The target was a MaoC/PaaZ C-terminal domain-containing protein from Bradyrhizobium, possibly represented here by a single domain. Its site comprised an exposed β-strand edge, the helices beside it and the surrounding loops. The binder was a 66-residue minibinder.

Target sequence: MFHKTYSPITRHRLALYCAGSGHQNPVHVDSDFAKAAGYDDVFVHGMLVMAYLGRALTDVLRPNALRTYGVRFVARTQVHATITCEGLVEEANADGIRLKLLAKDEFGDVKLIGSATISSDGLLGDRRSR

Starting binder: GEVEVDVDAPGGARIRPRFVRDDGTPTLTFTFEPDVDAARYFADDDDDSLLHRLSRFVSAEALDYF

Predicted structure:
């Protein structure tokens, strides 16, 4: 029901997110620190990828439709990753709609496995323009 | 698992994060009360302030390795 690809996540973007979010672990912005900690390079904050997936999700929802939004952080996201966010309906009834969500990099490697629940009338009806 | 922390959204609405570590991979879930327009927390994507709004209510240490 949605499929959206974002621009590559640059080191500059990571620095801005680190400063603005309060999630300031140097592993995301200082490659020397990341290597000393045992990683190949800096990597993207999981919350940043979750925010991109959340935006792709809310772009297709009516206001106030979202009840729950959750993800499992299944892999670290490399710097410069191109993230594609996808969602599909798993179950729909009079009580609500449950969605399955994914965020993948350009290699098809899954970074987030997510789910959302929304009100039964919560999907925007004009999906044809996408 | 990690301890969940209730947070108040602007306008007095509640957004409840729940953090759980299961099989070594963390899960983070936000629950939105009915009067919350969740898109407001993701809509300012051209301004880095969009990306701050939910992360400021979750411990950096819980998620910084993912």
């Amino acid at each position: 029901m949605f499929h959206k690809t974002y621009s590559p996540i640059t080191r500059h973007r990571l620095a801005l997110y680190c400063a603005g979010s309060g999630h300031q672990n140097p592993v995301h912005v200082d490659s020397d620190f990341a290597k000393a900690a045992g990683y190949d390079d800096v990597f993207v904050h999981g919350m940043l990828v979750m925010a991109y997936l959340g935006r792709a999700l809310t772009d297709v929802l009516r206001p106030n439709a979202l009840r729950t939004y959750g993800v499992r952080f299944v892999a670290r996201t490399q710097v410069h990753a191109t993230i594609t966010c996808e969602g599909l309906v798993e179950e729909a009834n009079a009580d609500g709609i449950r969605l399955k969500l994914l965020a993948k990099d350009e290699f098809g490697d899954v970074k987030l496995i997510g789910s959302a629940t929304i009100s039964s009338d919560g999907l925007l009806g004009d999906r044809r323009s996408r | 698992g990690e301890v969940e922390v209730d947070v108040d959204a602007p306008g007095g609405a509640r957004i409840r994060p729940r953090f759980v570590r299961d099989d070594g991979t963390p899960t983070l879930t936000f629950t939105f009360e009915p009067d919350v327009d969740a898109a407001r927390y993701f809509a300012d994507d051209d301004d880095d302030s969009l990306l701050h709004r939910l992360s400021r209510f979750v411990s950096a240490e819980a998620l910084d390795y993912f």

All structures and changes in binding described here were computational predictions rather than experimental observations. In the starting model, the binder's third strand paired with the target strand running from R67 to F73, while its two helices and terminal loop covered the adjacent surface. Each trial modified the incumbent, the best design up to that point, and was compared with it. Residues belong to the binder unless assigned to the target.

## Trial 1

P34→Y + A39→Y + H52→Y underperformed in silico. Y34 made no lasting contact, Y39 settled against target T58, and Y52 added target Y17 to the histidine's contacts with target G20 and S21. T25 lost its hydrogen bond to target R72, although backbone bonds formed elsewhere. The added aromatic bulk brought no net benefit, and the starting design was retained.

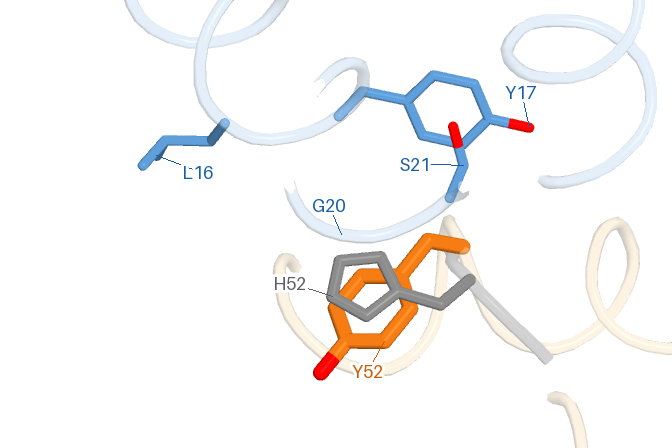
H52→Y beside target Y17, G20 and S21, with the old side chain in gray, the new in orange and target residues in blue. The close-ups each come from a single predicted structure, whose polar contacts are dashed; the discussion ignores those that don't recur across predictions.

## Trial 2

T25→Y + L28→A left predicted binding essentially unchanged and was not adopted. Y25 traded a hydrogen bond to target R72 for packing on target R72 and V74. A28 no longer reached target M47 but preserved contact with target M50 and F73 and the backbone bond to target V71. Nearby F19 now touched target M47, possibly compensating for the smaller side chain.

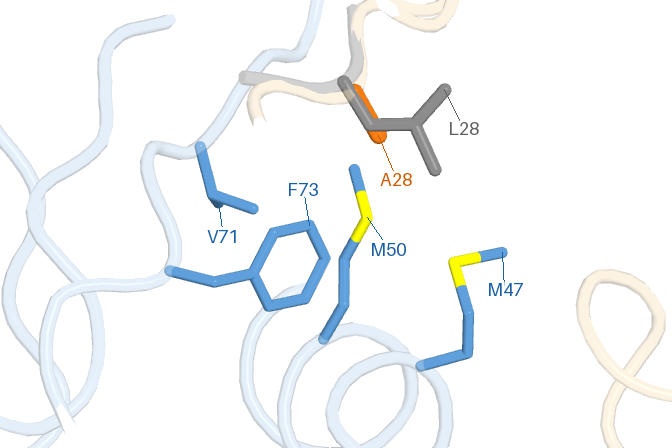
L28→A among target M47, M50, V71 and F73.

## Trial 3

With H52→Q + L54→I, the calculation showed no clear preference, so the incumbent stood. Glutamine, polar like histidine, remained against target G20 and S21 and also reached target Y17. Position 54, in the second helix, had no stable target contact as either leucine or isoleucine.

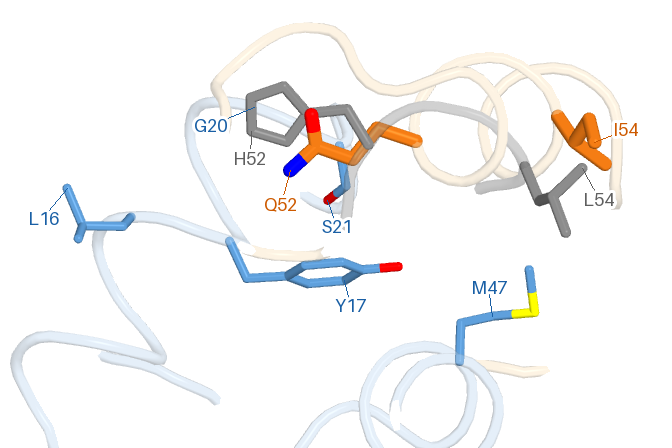
H52→Q + L54→I near target Y17, G20, S21 and M47.

## Trial 4

D37→I + Y65→W came out level in the prediction and was set aside. Both loop positions lost backbone hydrogen bonds, 37 to target N64 and 65 to target R76, although I37 still rested on target P63. Either these bonds contributed little or new packing, including L54 against target M47 and A51, offset their loss.

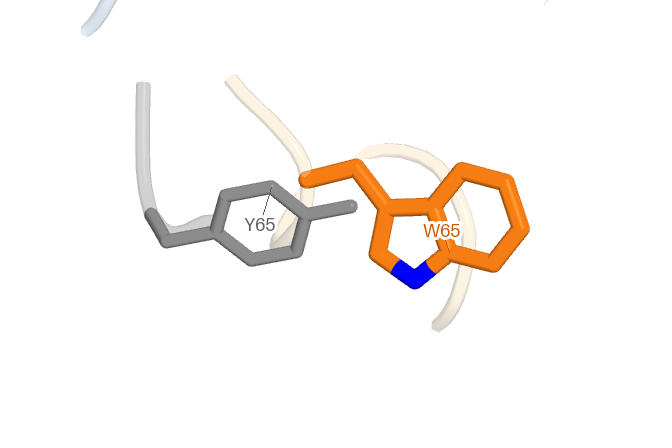
Y65→W, with the old binder laid onto the new pose and no target residue close enough to draw.

## Trial 5

F32→V + A38→R + A60→P was strongly disfavored by the calculation and discarded. No reliable bound arrangement emerged. F32, in the pairing strand, and A38, in the first helix, had both packed against target L66, whereas A60 had only grazed target H23. Shrinking one nonpolar side chain while placing a long, charged one beside it may have disrupted that patch, but the proline could also have contributed.

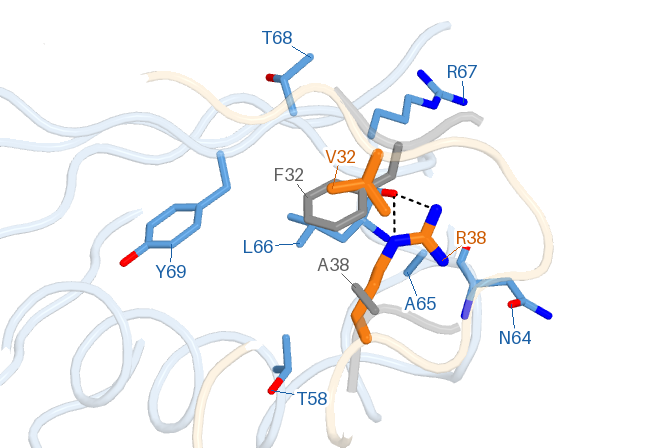
F32→V + A38→R around target T58, L66, R67 and Y69.

## Trial 6

D47→M + Y65→G was predicted to improve binding and became the incumbent. D47, in the second helix, had made no stable contact, and methionine only brushed target L16 and G20. G65 gave up the backbone bond to target R76, and F66 lost its own to target G46. The contacts did not explain the gain, though removing a charge near a partly nonpolar surface may have helped.

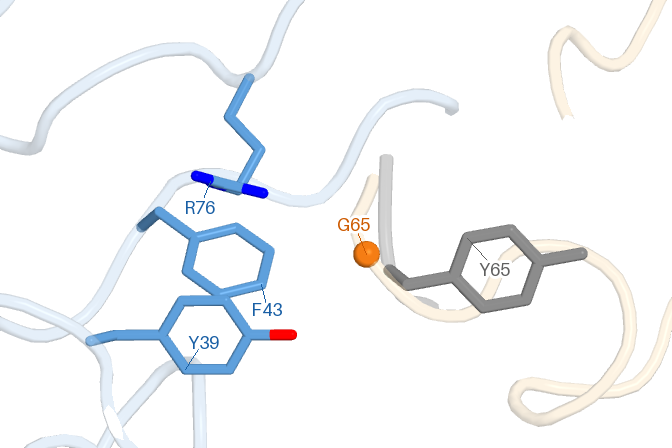
Y65→G near target Y39, F43 and R76.

## Trial 7

P26→A + F30→L + L51→H performed about as well as the incumbent in silico and was not retained. A26 and L30 kept their backbone bonds to target F73 and Y69, and leucine still covered target M50, although A26 lost the proline's packing on target F73. Position 51 shifted its contact from target A51 to Y17. Strand pairing thus appeared to tolerate these smaller nonpolar side chains.

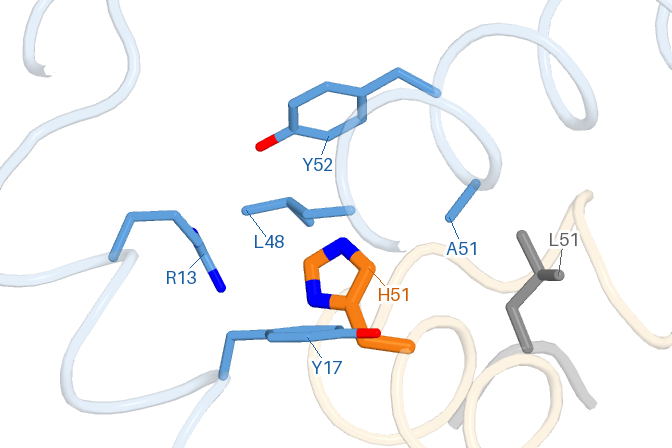
L51→H near target Y17, L48 and A51, with the old binder laid onto the new pose.

## Trial 8

L28→Q + T31→L came out far behind in the prediction, with no dependable binding pose, and was rejected. L28 had sat among target M47, M50 and F73, and T31 against target T68. Since alanine had been tolerated at 28, burial of a polar amide was a likelier problem than loss of leucine's contacts, although an effect of L31 could not be excluded.

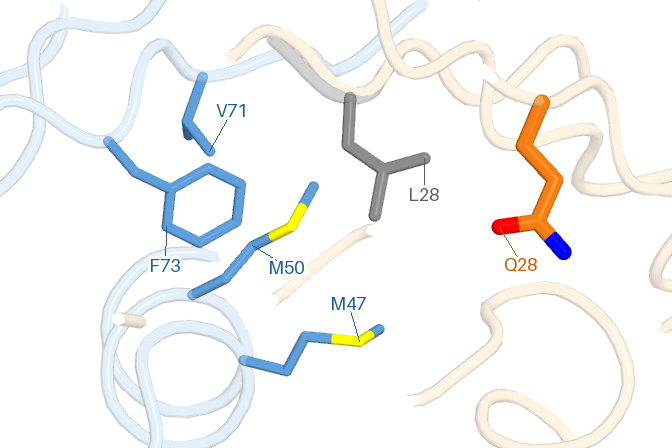
L28→Q among target M47, M50 and F73, with the variant laid onto the earlier design's pose.

## Trial 9

The calculation disfavored T29→H + H52→Y + V58→E, leaving the incumbent in place. H29 extended along the strand to target T68. Y52 gained packing on target Y17 but lost the histidine's hydrogen bonds to the backbone of target G20 and S21, while E58 and S55 lost backbone bonds to target H23. The extra packing probably failed to repay these polar losses.

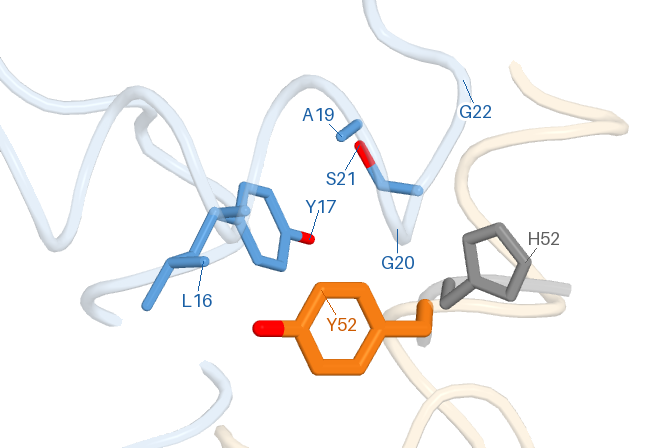
H52→Y beside target Y17, G20, S21 and G22.

## Trial 10

P17→L + L51→H outperformed the incumbent in silico and replaced it. Position 17 made no lasting target contact before or after. Where L51 had packed on target A51, histidine also reached target Y17 and M47, hydrogen-bonding to the tyrosine and to the methionine's backbone. These bonds, not formed by H51 in trial 7, offered a plausible explanation, though L17 may have helped indirectly through the binder's fold.

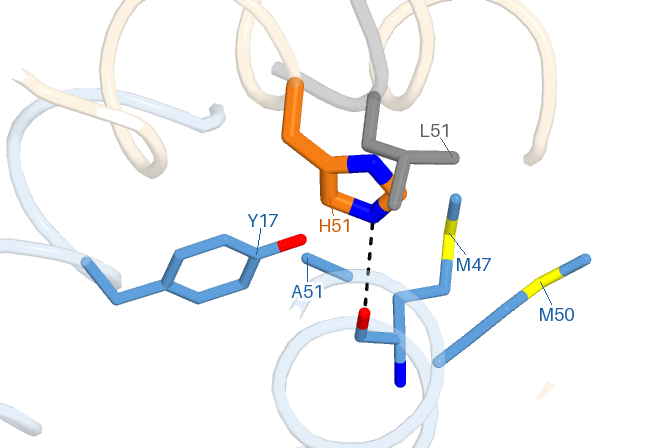
L51→H among target Y17, M47, M50 and A51.

## Trial 11

A39→M + L63→A was predicted to impair binding severely and was dropped. M39 gained packing on target T58, but A63 could not reach target M47 and F73, which leucine had contacted from the terminal loop. H52 and S55 also lost contacts with target G20 and S21, respectively. Reduced nonpolar coverage and a loosened second helix were possible causes.

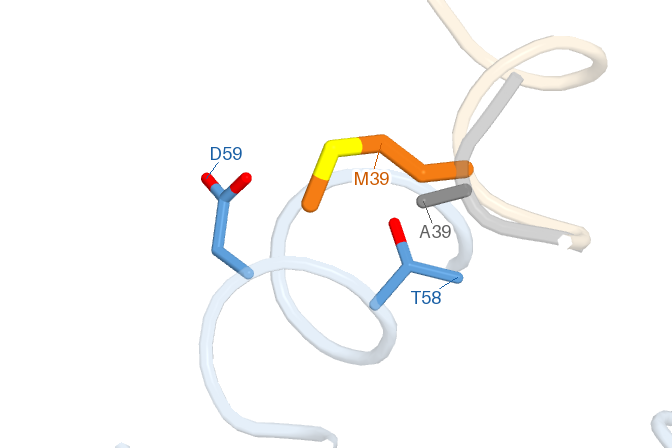
A39→M beside target T58 and D59.

## Trial 12

L28→M + F32→Y + D35→F underperformed by a wide margin in silico and was not kept. No credible pose was found, so only the former contacts offered clues. A longer side chain might have crowded the pocket formed by target M47, M50 and F73, or the added hydroxyl at 32 might have sat poorly against target L66. D35 had only skimmed target N64.

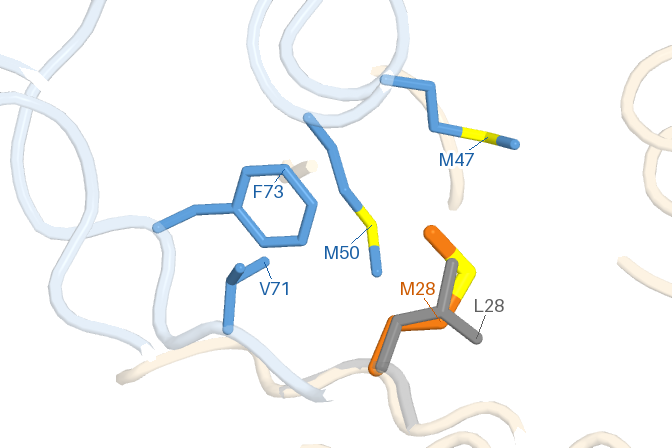
L28→M among target M47, M50, V71 and F73.

## Trial 13

F30→L + D48→A + H52→R came out ahead in the prediction and was carried forward. L30 preserved the phenylalanine's contacts with target M50 and Y69. Unlike the aspartate, A48 packed against target Y17, G20 and S21, while R52 retained only target S21 of the histidine's partners. Binder M47 gained contact with target Y17 and M47, although H51 lost its bond to the target backbone. A small, uncharged residue at 48 may have let the helix seat more closely, but its effect was not isolated.

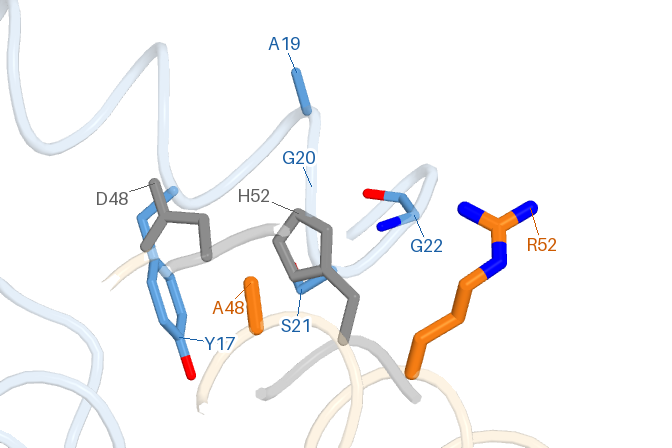
H52→R + D48→A near target Y17, G20 and S21, with the old binder laid onto the new pose.

## Trial 14

A39→D + D44→I + D64→Q was disfavored by the calculation and not adopted. D44 had formed salt bridges with target R13 and R55, which isoleucine replaced with packing on target R13, Y17 and L48. Q64 lost contact with target N25 and H28. The new backbone bond from D39 to target R55 apparently could not make up for removing these acidic contacts.

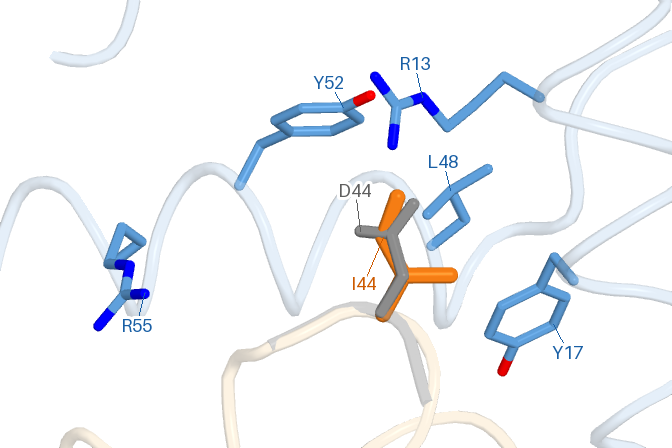
D44→I among target R13, Y17, L48 and R55.

## Trial 15

F42→S + F66→D fell far behind the incumbent in the prediction and was discarded. F42, in the first helix, had spanned target A51, G54, R55, T58, L66 and Y69, a surface that serine scarcely reached. D66 lost both the packing on target F73, V74 and A75 and the backbone bond to target G46. Both substitutions removed extensive nonpolar contact, and either could have dominated.

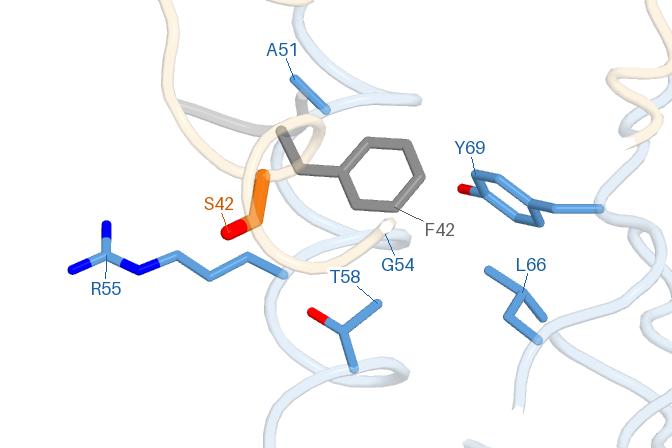
F42→S facing target G54, R55, T58, L66 and Y69.

## Trial 16

The calculation favored P26→A + T27→S + E33→P, which became the incumbent. A26 kept its backbone bond to target F73 without the proline's packing, and S27 rested on target R72 as T25 withdrew from it. P33 had no stable target contact but may have stiffened the loop following the strand. These modest contact changes did not clearly account for the improvement.

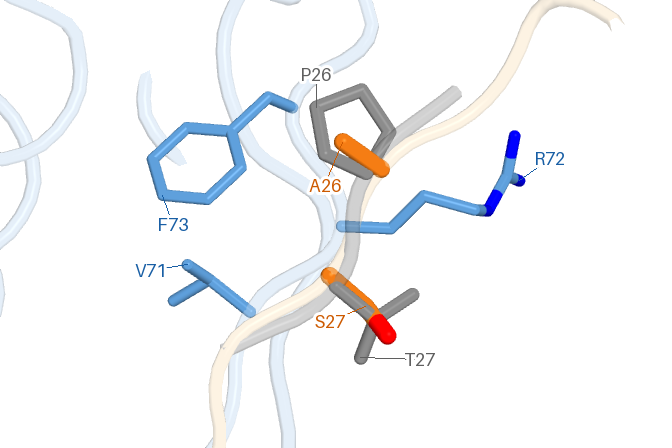
P26→A + T27→S alongside target V71, R72 and F73.

## Trial 17

L30→Q + R52→M + D64→R was predicted to impair binding greatly and was rejected. Q30 maintained strand pairing but placed a polar amide against target M50. Methionine could not reproduce the hydrogen bonds that R52 now made to the backbone of target A19 and G20, and R64 lost the aspartate's bond to target N25. Each change offered a plausible reason for the decline.

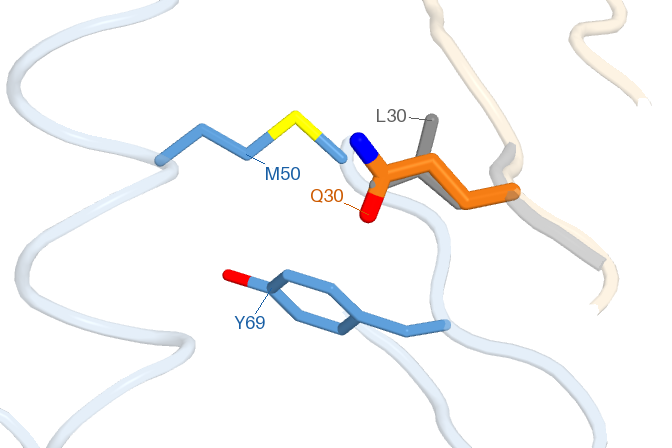
L30→Q beside target M50 and Y69.

## Trial 18

D37→S + M47→L + F66→Y underperformed in silico, so the incumbent remained. S37 kept its backbone bond to target N64 but left target P63, and the shorter L47 no longer reached target Y17. Y66 gained contact with target A75 and R76 while losing the backbone bond to target G46. That bond had also disappeared in the favored trial 6, so its loss alone was an unconvincing explanation.

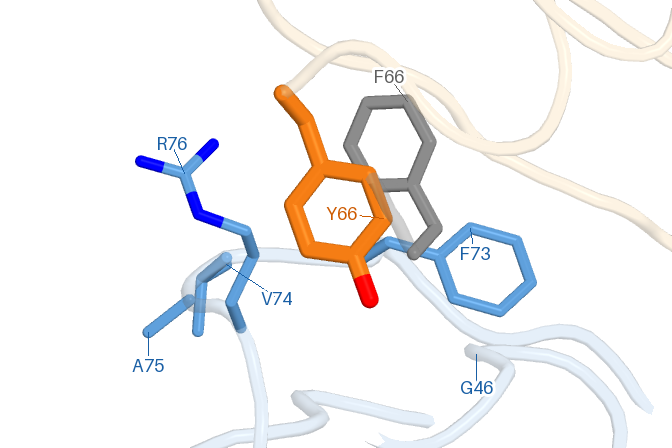
F66→Y near target G46, F73, A75 and R76, with the old binder laid onto the new pose.

## The resulting design

The best design emerged from trial 16 and also carried the substitutions of trials 6, 10 and 13. It far outperformed the starting binder in silico, with a confidently predicted interface.

Final binder: GEVEVDVDAPGGARIRLRFVRDDGTASLTLTFPPDVDAARYFADDDMASLHRRLSRFVSAEALDGF

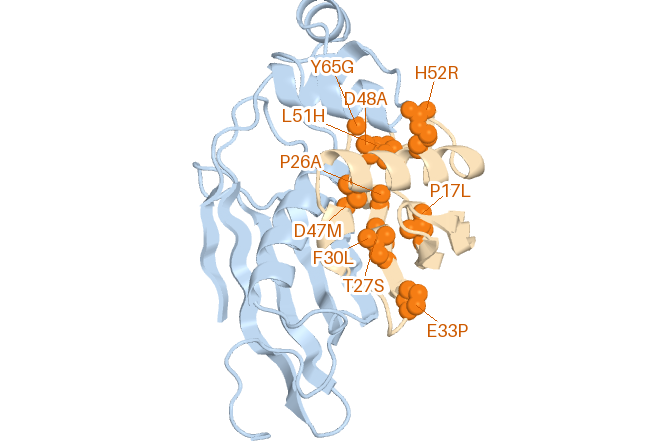
The final complex, with the target in pale blue, the binder in pale orange and side chains that differ from the start as orange spheres.

## What the predictions favored

Because substitutions were tested in groups, preferences at individual positions remained inferences. The predictions favored a strand paired through positions 26, 28, 30 and 32 with target F73, V71, Y69 and R67. Its side chains were best kept nonpolar: leucine or alanine at 28, leucine or phenylalanine at 30, and phenylalanine at 32. Aromatic F42 covered the surface around target G54 and Y69, and F66 covered target F73.

On the second helix, the favored arrangement placed acidic D44 against target R13 and R55, methionine at 47 against target M47, M50 and A51, and a small alanine at 48 against target G20 and S21. Hydrogen bonds from H51 to target Y17, R52 to the backbone of target A19 and G20, and loop residue D64 to target N25 completed the interface.

The predictions argued against designs with glutamine at 28 or 30, methionine at 28, tyrosine at 52, replacements of F32 or F66, truncation of F42 or L63, or loss of the acids at 44 and 64. Overall, they favored well-fitted nonpolar packing bordered by matched polar partners over simply adding bulk.